Designing a minibinder against a Bacteroides DapH/DapD/GlmU-related protein

The target, a DapH/DapD/GlmU-related protein from Bacteroides (possibly a single domain of it): MNFALSQSGNKMRTTIFEKIVEKKGSVPTLIHPSANVFKYTQLGRRVVVHMNTVVHPDVTVGDNTVLSYNVSVTHSTHIGKNCYLAFGAMLGAYTIVEDFVFIGIGAIEISGKVDSIGTFASVGAGAVVTKSVASYKCVAGNPAKLIKTLK

The starting binder, 90 residues long: GLPEFTDEEIEKLEDLIKDKLGDDNVTVDVEQDDNKITITVDRDGEEETFPIVFTDDPEDDDTKRQIPSEELMDVIVDIEEYIVNVIESK

The predicted pose of the binder on its target:
Amino acid sequence: MNFALSQSGNKMRTTIFEKIVEKKGSVPTLIHPSANVFKYTQLGRRVVVHMNTVVHPDVTVGDNTVLSYNVSVTHSTHIGKNCYLAFGAMLGAYTIVEDFVFIGIGAIEISGKVDSIGTFASVGAGAVVTKSVASYKCVAGNPAKLIKTLK
Amino acid sequence: GLPEFTDEEIEKLEDLIKDKLGDDNVTVDVEQDDNKITITVDRDGEEETFPIVFTDDPEDDDTKRQIPSEELMDVIVDIEEYIVNVIESK
Repeated sequence: MNFALSQSGNKMRTTIFEKIVEKKGSVPTLIHPSANVFKYTQLGRRVVVHMNTVVHPDVTVGDNTVLSYNVSVTHSTHIGKNCYLAFGAMLGAYTIVEDFVFIGIGAIEISGKVDSIGTFASVGAGAVVTKSVASYKCVAGNPAKLIKTLK
Repeated sequence: GLPEFTDEEIEKLEDLIKDKLGDDNVTVDVEQDDNKITITVDRDGEEETFPIVFTDDPEDDDTKRQIPSEELMDVIVDIEEYIVNVIESK
């Protein structure tokens, strides 16, 4: 089951993690052997760093966030908790990705133009994000444009 | 604490994992030891083990990085969901 391809799959994974934490459970962060996690990067609990993903120095990744296959996270970026970055996503440097963000397959966020991607935002597959995304907004396309508001 | 899983609950988890892995040559063993559930997957003599610990003591937390097979990584959330559902049924 690949429920990680949508915001609803992200929510289901999050509900399960919250129940584990409520019961004082401890689950490991999983790092595929081919992934590279560089110096000074901090990973929370139950983070997944999948095959061929590269996490540059000085990145923070919050609890329960999944970095899927072939993801690149550029230095000094903060990724909140309960996020999902799908296959091939690329984040620029100095970006604040807030909690509960979904980044679709092959989406690209341009360094130097994006300050933040807000809580519960969704970035469509293949999108090229050239400016900050407000909370609860769904964006898609190149350049990425608002396609709906989730709340 | 972790409540005691029955033999039937353990066997169902083993079956769930084997079904999700989709390979008849895989042996799955699930063992509960107090507050720890250990999942062992064996494929043709290559064994991997994945522990899940439920404890109030953060120093009991085994945060060592795990290097599971790609197949096991794909089903971990399903495993956790089953375990949580069993715990909540008690």

The site on the target includes a helical stretch from R13 to K23, a loop from K24 to P28, and a short strand from T29 to I31 followed by H32 and P33. R46 and H50 lie nearby. In the starting design, the binder's third strand and the loop after it run along the target loop, its fourth strand meets P28, L30 and P33, and its second helix lies against the target helix.

All structures here are computed models, so read every effect on binding as a prediction, not a measurement. Each variant is built on the running best and compared with it, and substitutions always refer to the binder.

1. Q: What does K64→E do in the loop before the binder's fourth strand? A: It is predicted to stabilize the complex greatly. K64 only grazes target P28, and E64 has no lasting contact with the target. Elsewhere, binder R65 gains a hydrogen bond to target S26, while binder D61 and Q66 stop nestling against S26 and P28, respectively. The site is rich in lysine and arginine, so reversing the charge may help at a distance, but the contacts alone do not explain so large a gain. This variant becomes the running best.

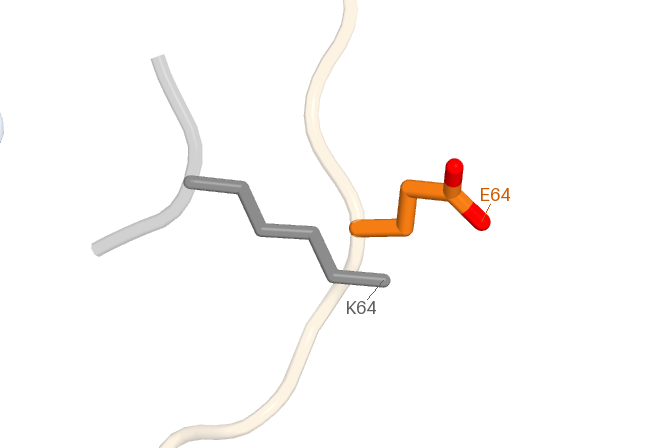
K64→E, with the old side chain in gray and the new one in orange; target residues, blue in these close-ups, are too distant to appear here. Each close-up shows one of several predicted models, with close polar atoms joined by dashes; the description keeps to bonds found in a majority of the models.

2. Q: How does I52→G fare in the third strand? A: The prediction is a strongly destabilized complex. I52 makes only a glancing contact with target S26, yet with glycine the binder cannot be placed reliably. Isoleucine favors a strand and glycine loosens one, so the cost may lie in the binder's own structure.

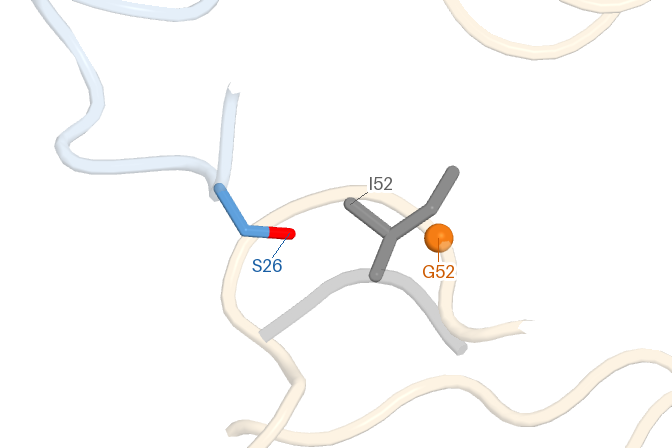
I52→G beside target S26.

3. Q: What about D56→Q, in the loop after that strand? A: This substitution is predicted to destabilize the complex severely. D56 just brushes target K24, and the glutamine variant has no dependable binding position. The negative charge may matter near that lysine, or the short aspartate may help shape the loop.

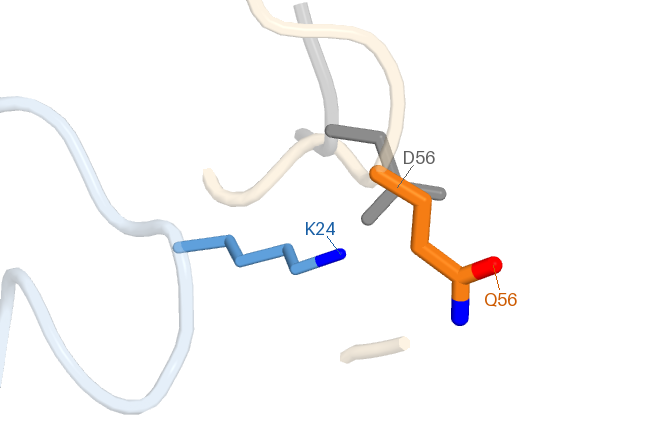
D56→Q beside target K24.

4. Q: What follows from V53→T in the third strand? A: A large loss of predicted stability follows. V53 pairs its backbone with that of target S26, and with threonine the model no longer settles on a clear arrangement. The two side chains have nearly the same shape, which suggests that a hydroxyl is unwelcome where the strand must line up with the target.

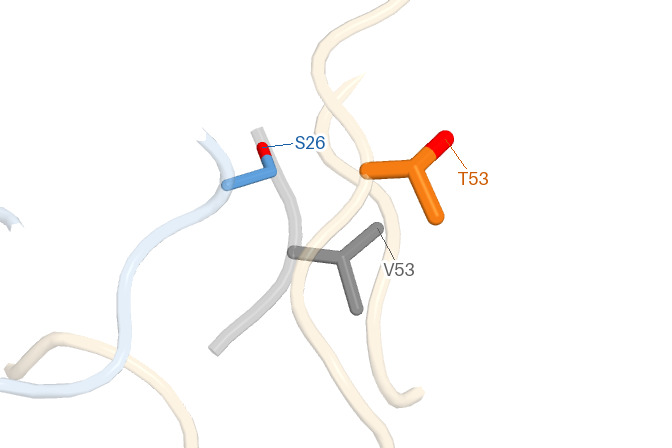
V53→T beside target S26.

5. Q: How does the complex respond to F54→H, just past the third strand? A: It is predicted to be much less stable. The F54 ring rests across target K23, K24 and G25, whereas the histidine variant has no trustworthy docking. A smaller, more polar ring is probably a poorer cover for lysine's hydrocarbon stem and the exposed backbone at glycine.

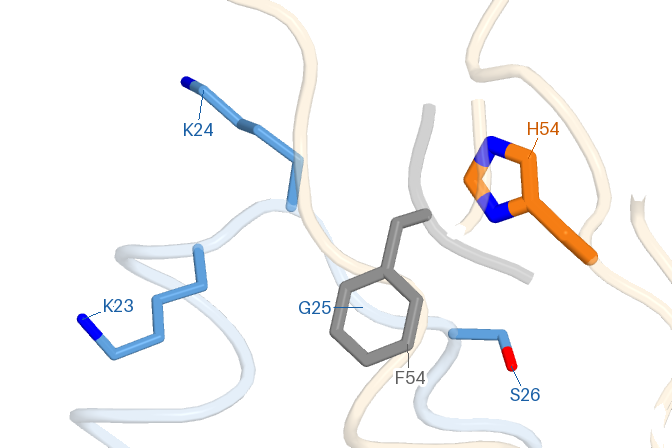
F54→H with target K23, K24, G25 and S26.

6. Q: What is the effect of E81→L in the second helix? A: The model predicts marked destabilization. E81 leans against target I16, so leucine might seem a natural partner, but the variant's placement becomes uncertain. The glutamate apparently offers something beyond nonpolar contact.

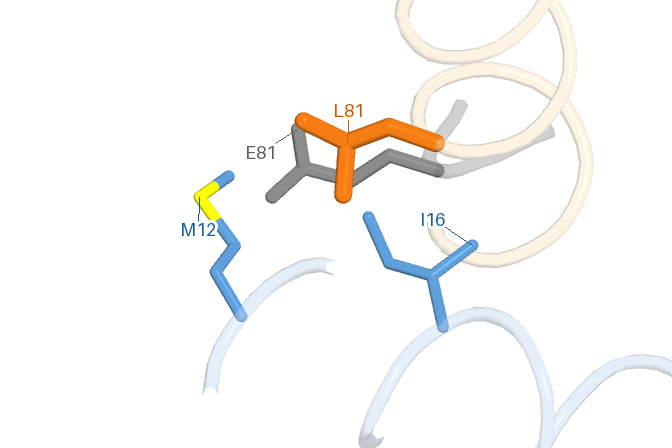
E81→L with target M12 and I16.

7. Q: And E81→T at the same position? A: It too is predicted to destabilize the complex heavily. No credible binding mode replaces the one in which E81 meets target I16. Threonine and leucine differ in size and polarity, but both remove a negative charge facing a helix that carries R13 and K19. That is a plausible shared cause, although E81 forms no salt bridge with the target in the model.

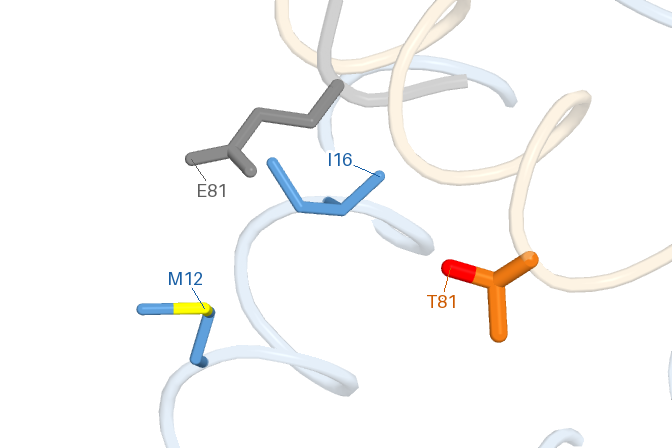
E81→T with target M12 and I16.

8. Q: What does P68→R bring to the fourth strand? A: It brings a large predicted stabilization. P68 sits against target L30, while R68 lies against P33, which binder I67 gives up. Binder F50 gains contact with target V27, P28 and L30, though binder V53 and R65 each lose a hydrogen bond to S26. Proline lacks a backbone NH and fits poorly in strands, so removing it may let this edge settle better against the target. The running best now carries K64→E/P68→R.

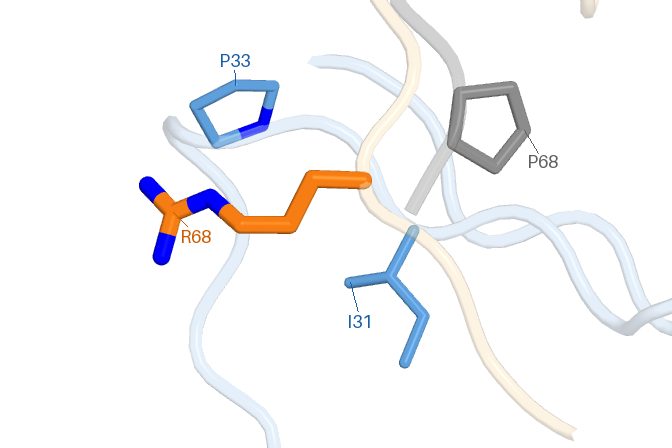
P68→R with target I31 and P33.

9. Q: How does I67→L play out next door? A: Predicted stability is essentially unchanged. Both residues form backbone hydrogen bonds with target T29 and I31, and both touch P28. Leucine drops the contact with L30, and binder D74 loses its contact with target H50. The preserved backbone pairing seems to matter more than side-chain branching. I67 stays.

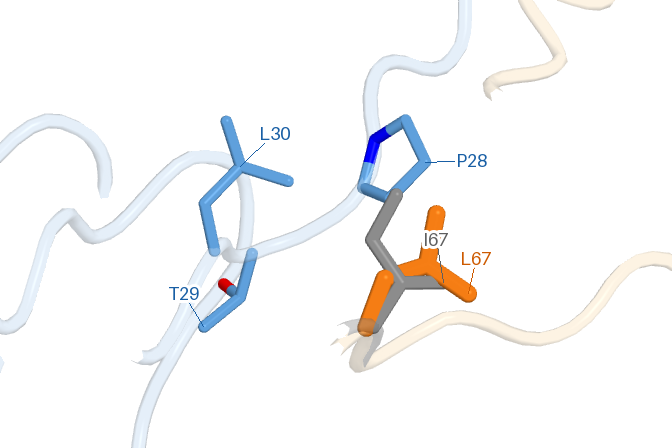
I67→L with target P28, T29 and L30.

10. Q: What happens with T55→K/E80→F, in the loop after the third strand and in the second helix? A: Together they are predicted to destabilize the complex sharply. T55 makes a backbone hydrogen bond with target K24, and E80 touches I20 while forming a salt bridge with R46. The variant cannot be docked with any certainty. Phenylalanine cannot make that bridge, and lysine adds positive charge near target lysines, but either substitution or both could be responsible.

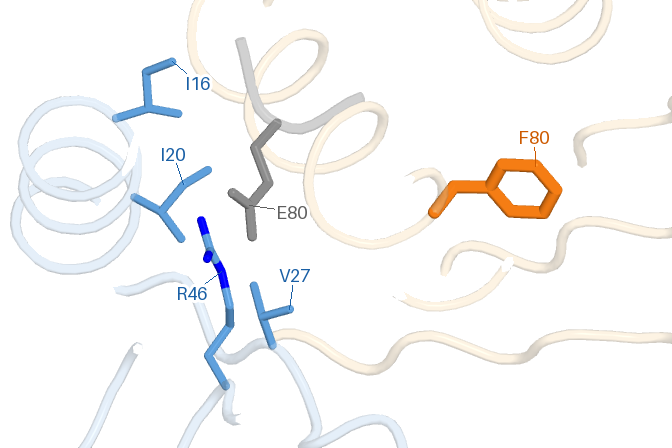
E80→F with target I16, I20, V27 and R46.

11. Q: What comes of Q66→L/M73→A, in the fourth strand and second helix? A: The pair leaves predicted stability about where it was. Q66 touches target T29 and I31, while L66 keeps only T29. M73 spreads across L30, I31, H32, V48 and H50, while A73 reaches only H50. Binder S69 and D74 also lose contact with target L30 and H50, respectively. The methionine's broad footprint may be dispensable, though one substitution could be offsetting the other. Neither is kept.

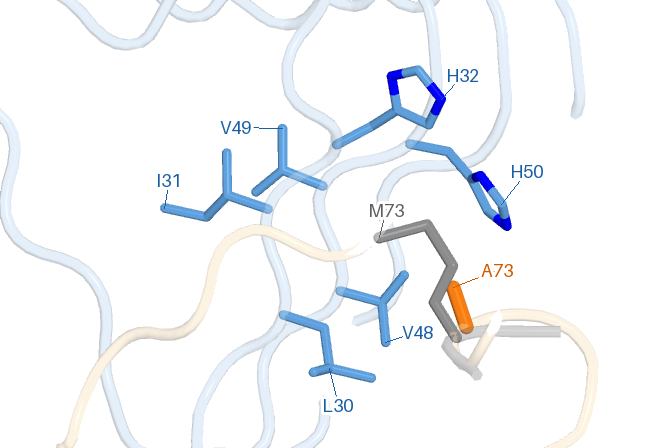
M73→A with target L30, I31, H32, V48, V49 and H50.

12. Q: How does E81→Q/I87→S fare in the second helix? A: The complex is predicted to be far less stable. E81 meets target I16 and I87 meets K23, and the variant has no well-defined bound position. Glutamine keeps glutamate's shape without its charge, which fits the charge explanation for position 81. Serine also removes a nonpolar partner for K23, however, so the cause cannot be isolated.

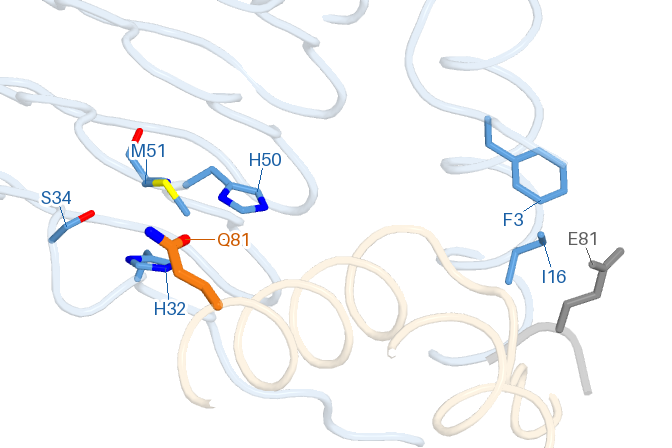
E81→Q with target residues including F3, I16, H32 and H50.

13. Q: What does R65→Y do just before the fourth strand? A: It has no appreciable effect on predicted stability. Tyrosine keeps arginine's backbone hydrogen bond with target T29, adds one with I31 and touches P28. Binder T63 and E64 also engage T29, but Q66 loses T29 and I31, and I52 replaces F50 against target V27. Contacts appear to be traded with no net benefit, and R65 remains.

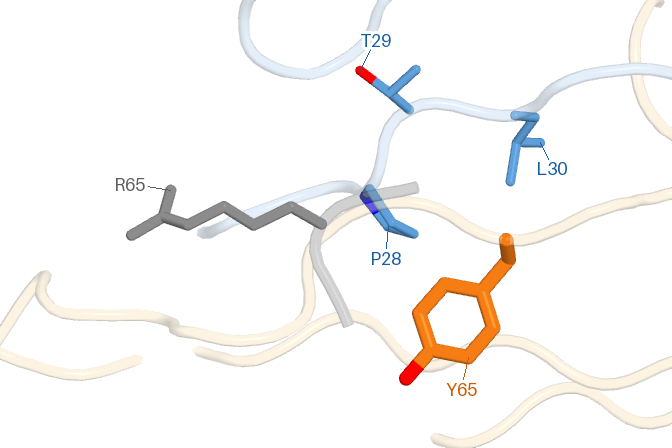
R65→Y with target P28, T29 and L30.

14. Q: What about D61→E, earlier in that loop? A: The complex is predicted to be about as stable as before. D61 hydrogen bonds to target S26, whereas the longer glutamate finds no consistent partner. That bond seems to contribute little, at least when the charge is preserved. The running best keeps D61.

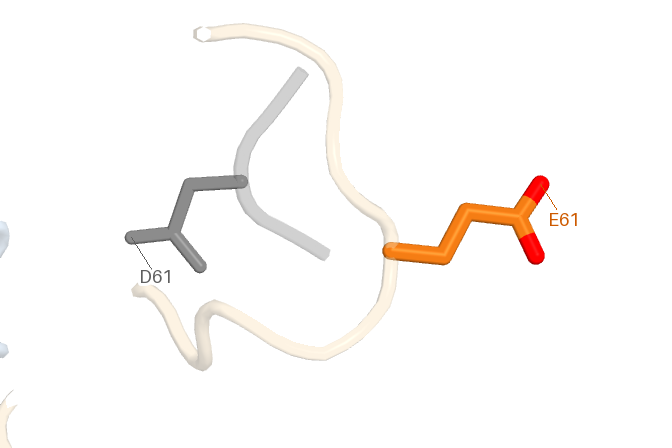
D61→E, with no target residue near enough to be drawn.

15. Q: How does R65→I compare with the running best? A: The prediction is a tie. Isoleucine retains the backbone bond with target T29, adds one with I31, and touches P28 and L30. Binder T63 and E64 gain T29 and I52 gains V27, while Q66 loses T29 and I31 and I67 loses P28. As with tyrosine, the gains and losses appear to cancel, and the substitution is dropped.

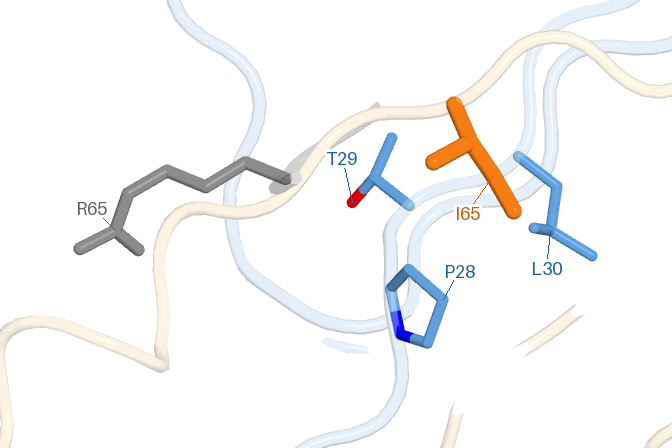
R65→I with target P28, T29 and L30.

16. Q: What is the result of R65→S/D78→E, in that loop and the second helix? A: Predicted stability hardly moves. S65 preserves the backbone bond with target T29. D78 only skims target F3, E78 makes no persistent contact, and binder I52 picks up V27. Very different side chains are tolerated at position 65, suggesting that its backbone does the work. The pair is set aside.

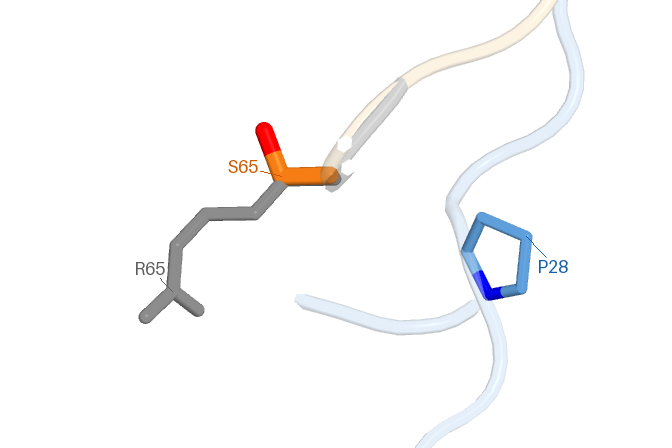
R65→S beside target P28.

17. Q: What does F50→L/P51→Q do in the third strand? A: The pair is predicted to stabilize the complex. F50 covers target V27, P28 and L30, while L50 keeps only P28 and binder I52 takes up V27. Position 51 only grazes S26 and P28, whether proline or glutamine. Binder D61 gains a salt bridge with target R45, and D74 loses contact with H50. Removing another strand proline may help, as may the smaller side chain at 50, but their effects cannot be separated. Both are carried forward.

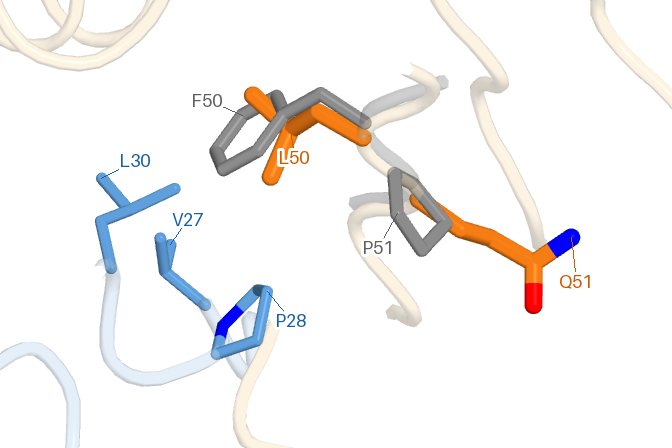
F50→L/P51→Q with target V27, P28 and L30.

The best design overall carries F50→L/P51→Q/K64→E/P68→R. It is predicted to form a far more stable complex than the starting binder, and its interface is modeled with confidence.

Its sequence: GLPEFTDEEIEKLEDLIKDKLGDDNVTVDVEQDDNKITITVDRDGEEETLQIVFTDDPEDDDTERQIRSEELMDVIVDIEEYIVNVIESK

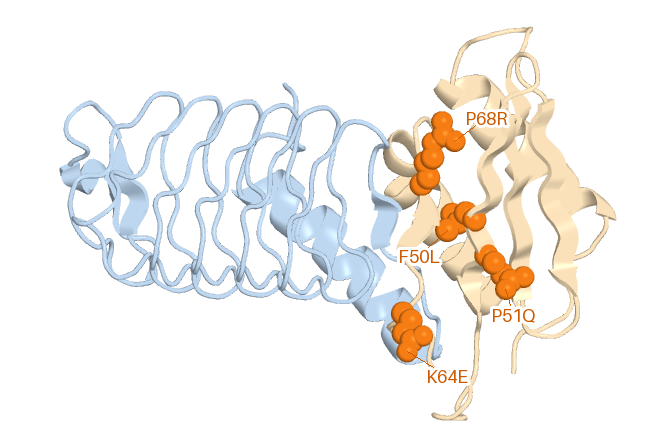
The final complex, with the target in pale blue, the binder in pale orange and the side chains that differ from the start as orange spheres.

So what does this target want from a binder? The predictions favor backbone pairing along its exposed loop and strand: binder V53 with target S26, T55 with K24, R65 and I67 with T29, and I67 and S69 with I31. Around that pairing they favor nonpolar I52 and V53, the phenyl ring of F54 over target K23 and G25, and arginine over proline at 68. Leucine at 50 and glutamine at 51 are favored as a pair.

The models also favor acidic side chains around this basic site. Binder E80 bridges to target R46, D61 to R45 and E88 to K23, while D56, E64 and E81 are preferred over the alternatives tried without forming such bridges. Nonpolar V84 and I87 cover target K19, I20 and K23, although neither is tested alone.

The changes to avoid, by these predictions, are glycine at 52, more polar replacements at 53 or 54, and loss of the acid at 56 or 81, along with the combinations T55→K/E80→F and E81→Q/I87→S. Position 65 accepts varied side chains, and 61 and 67 accept conservative swaps, with no predicted gain.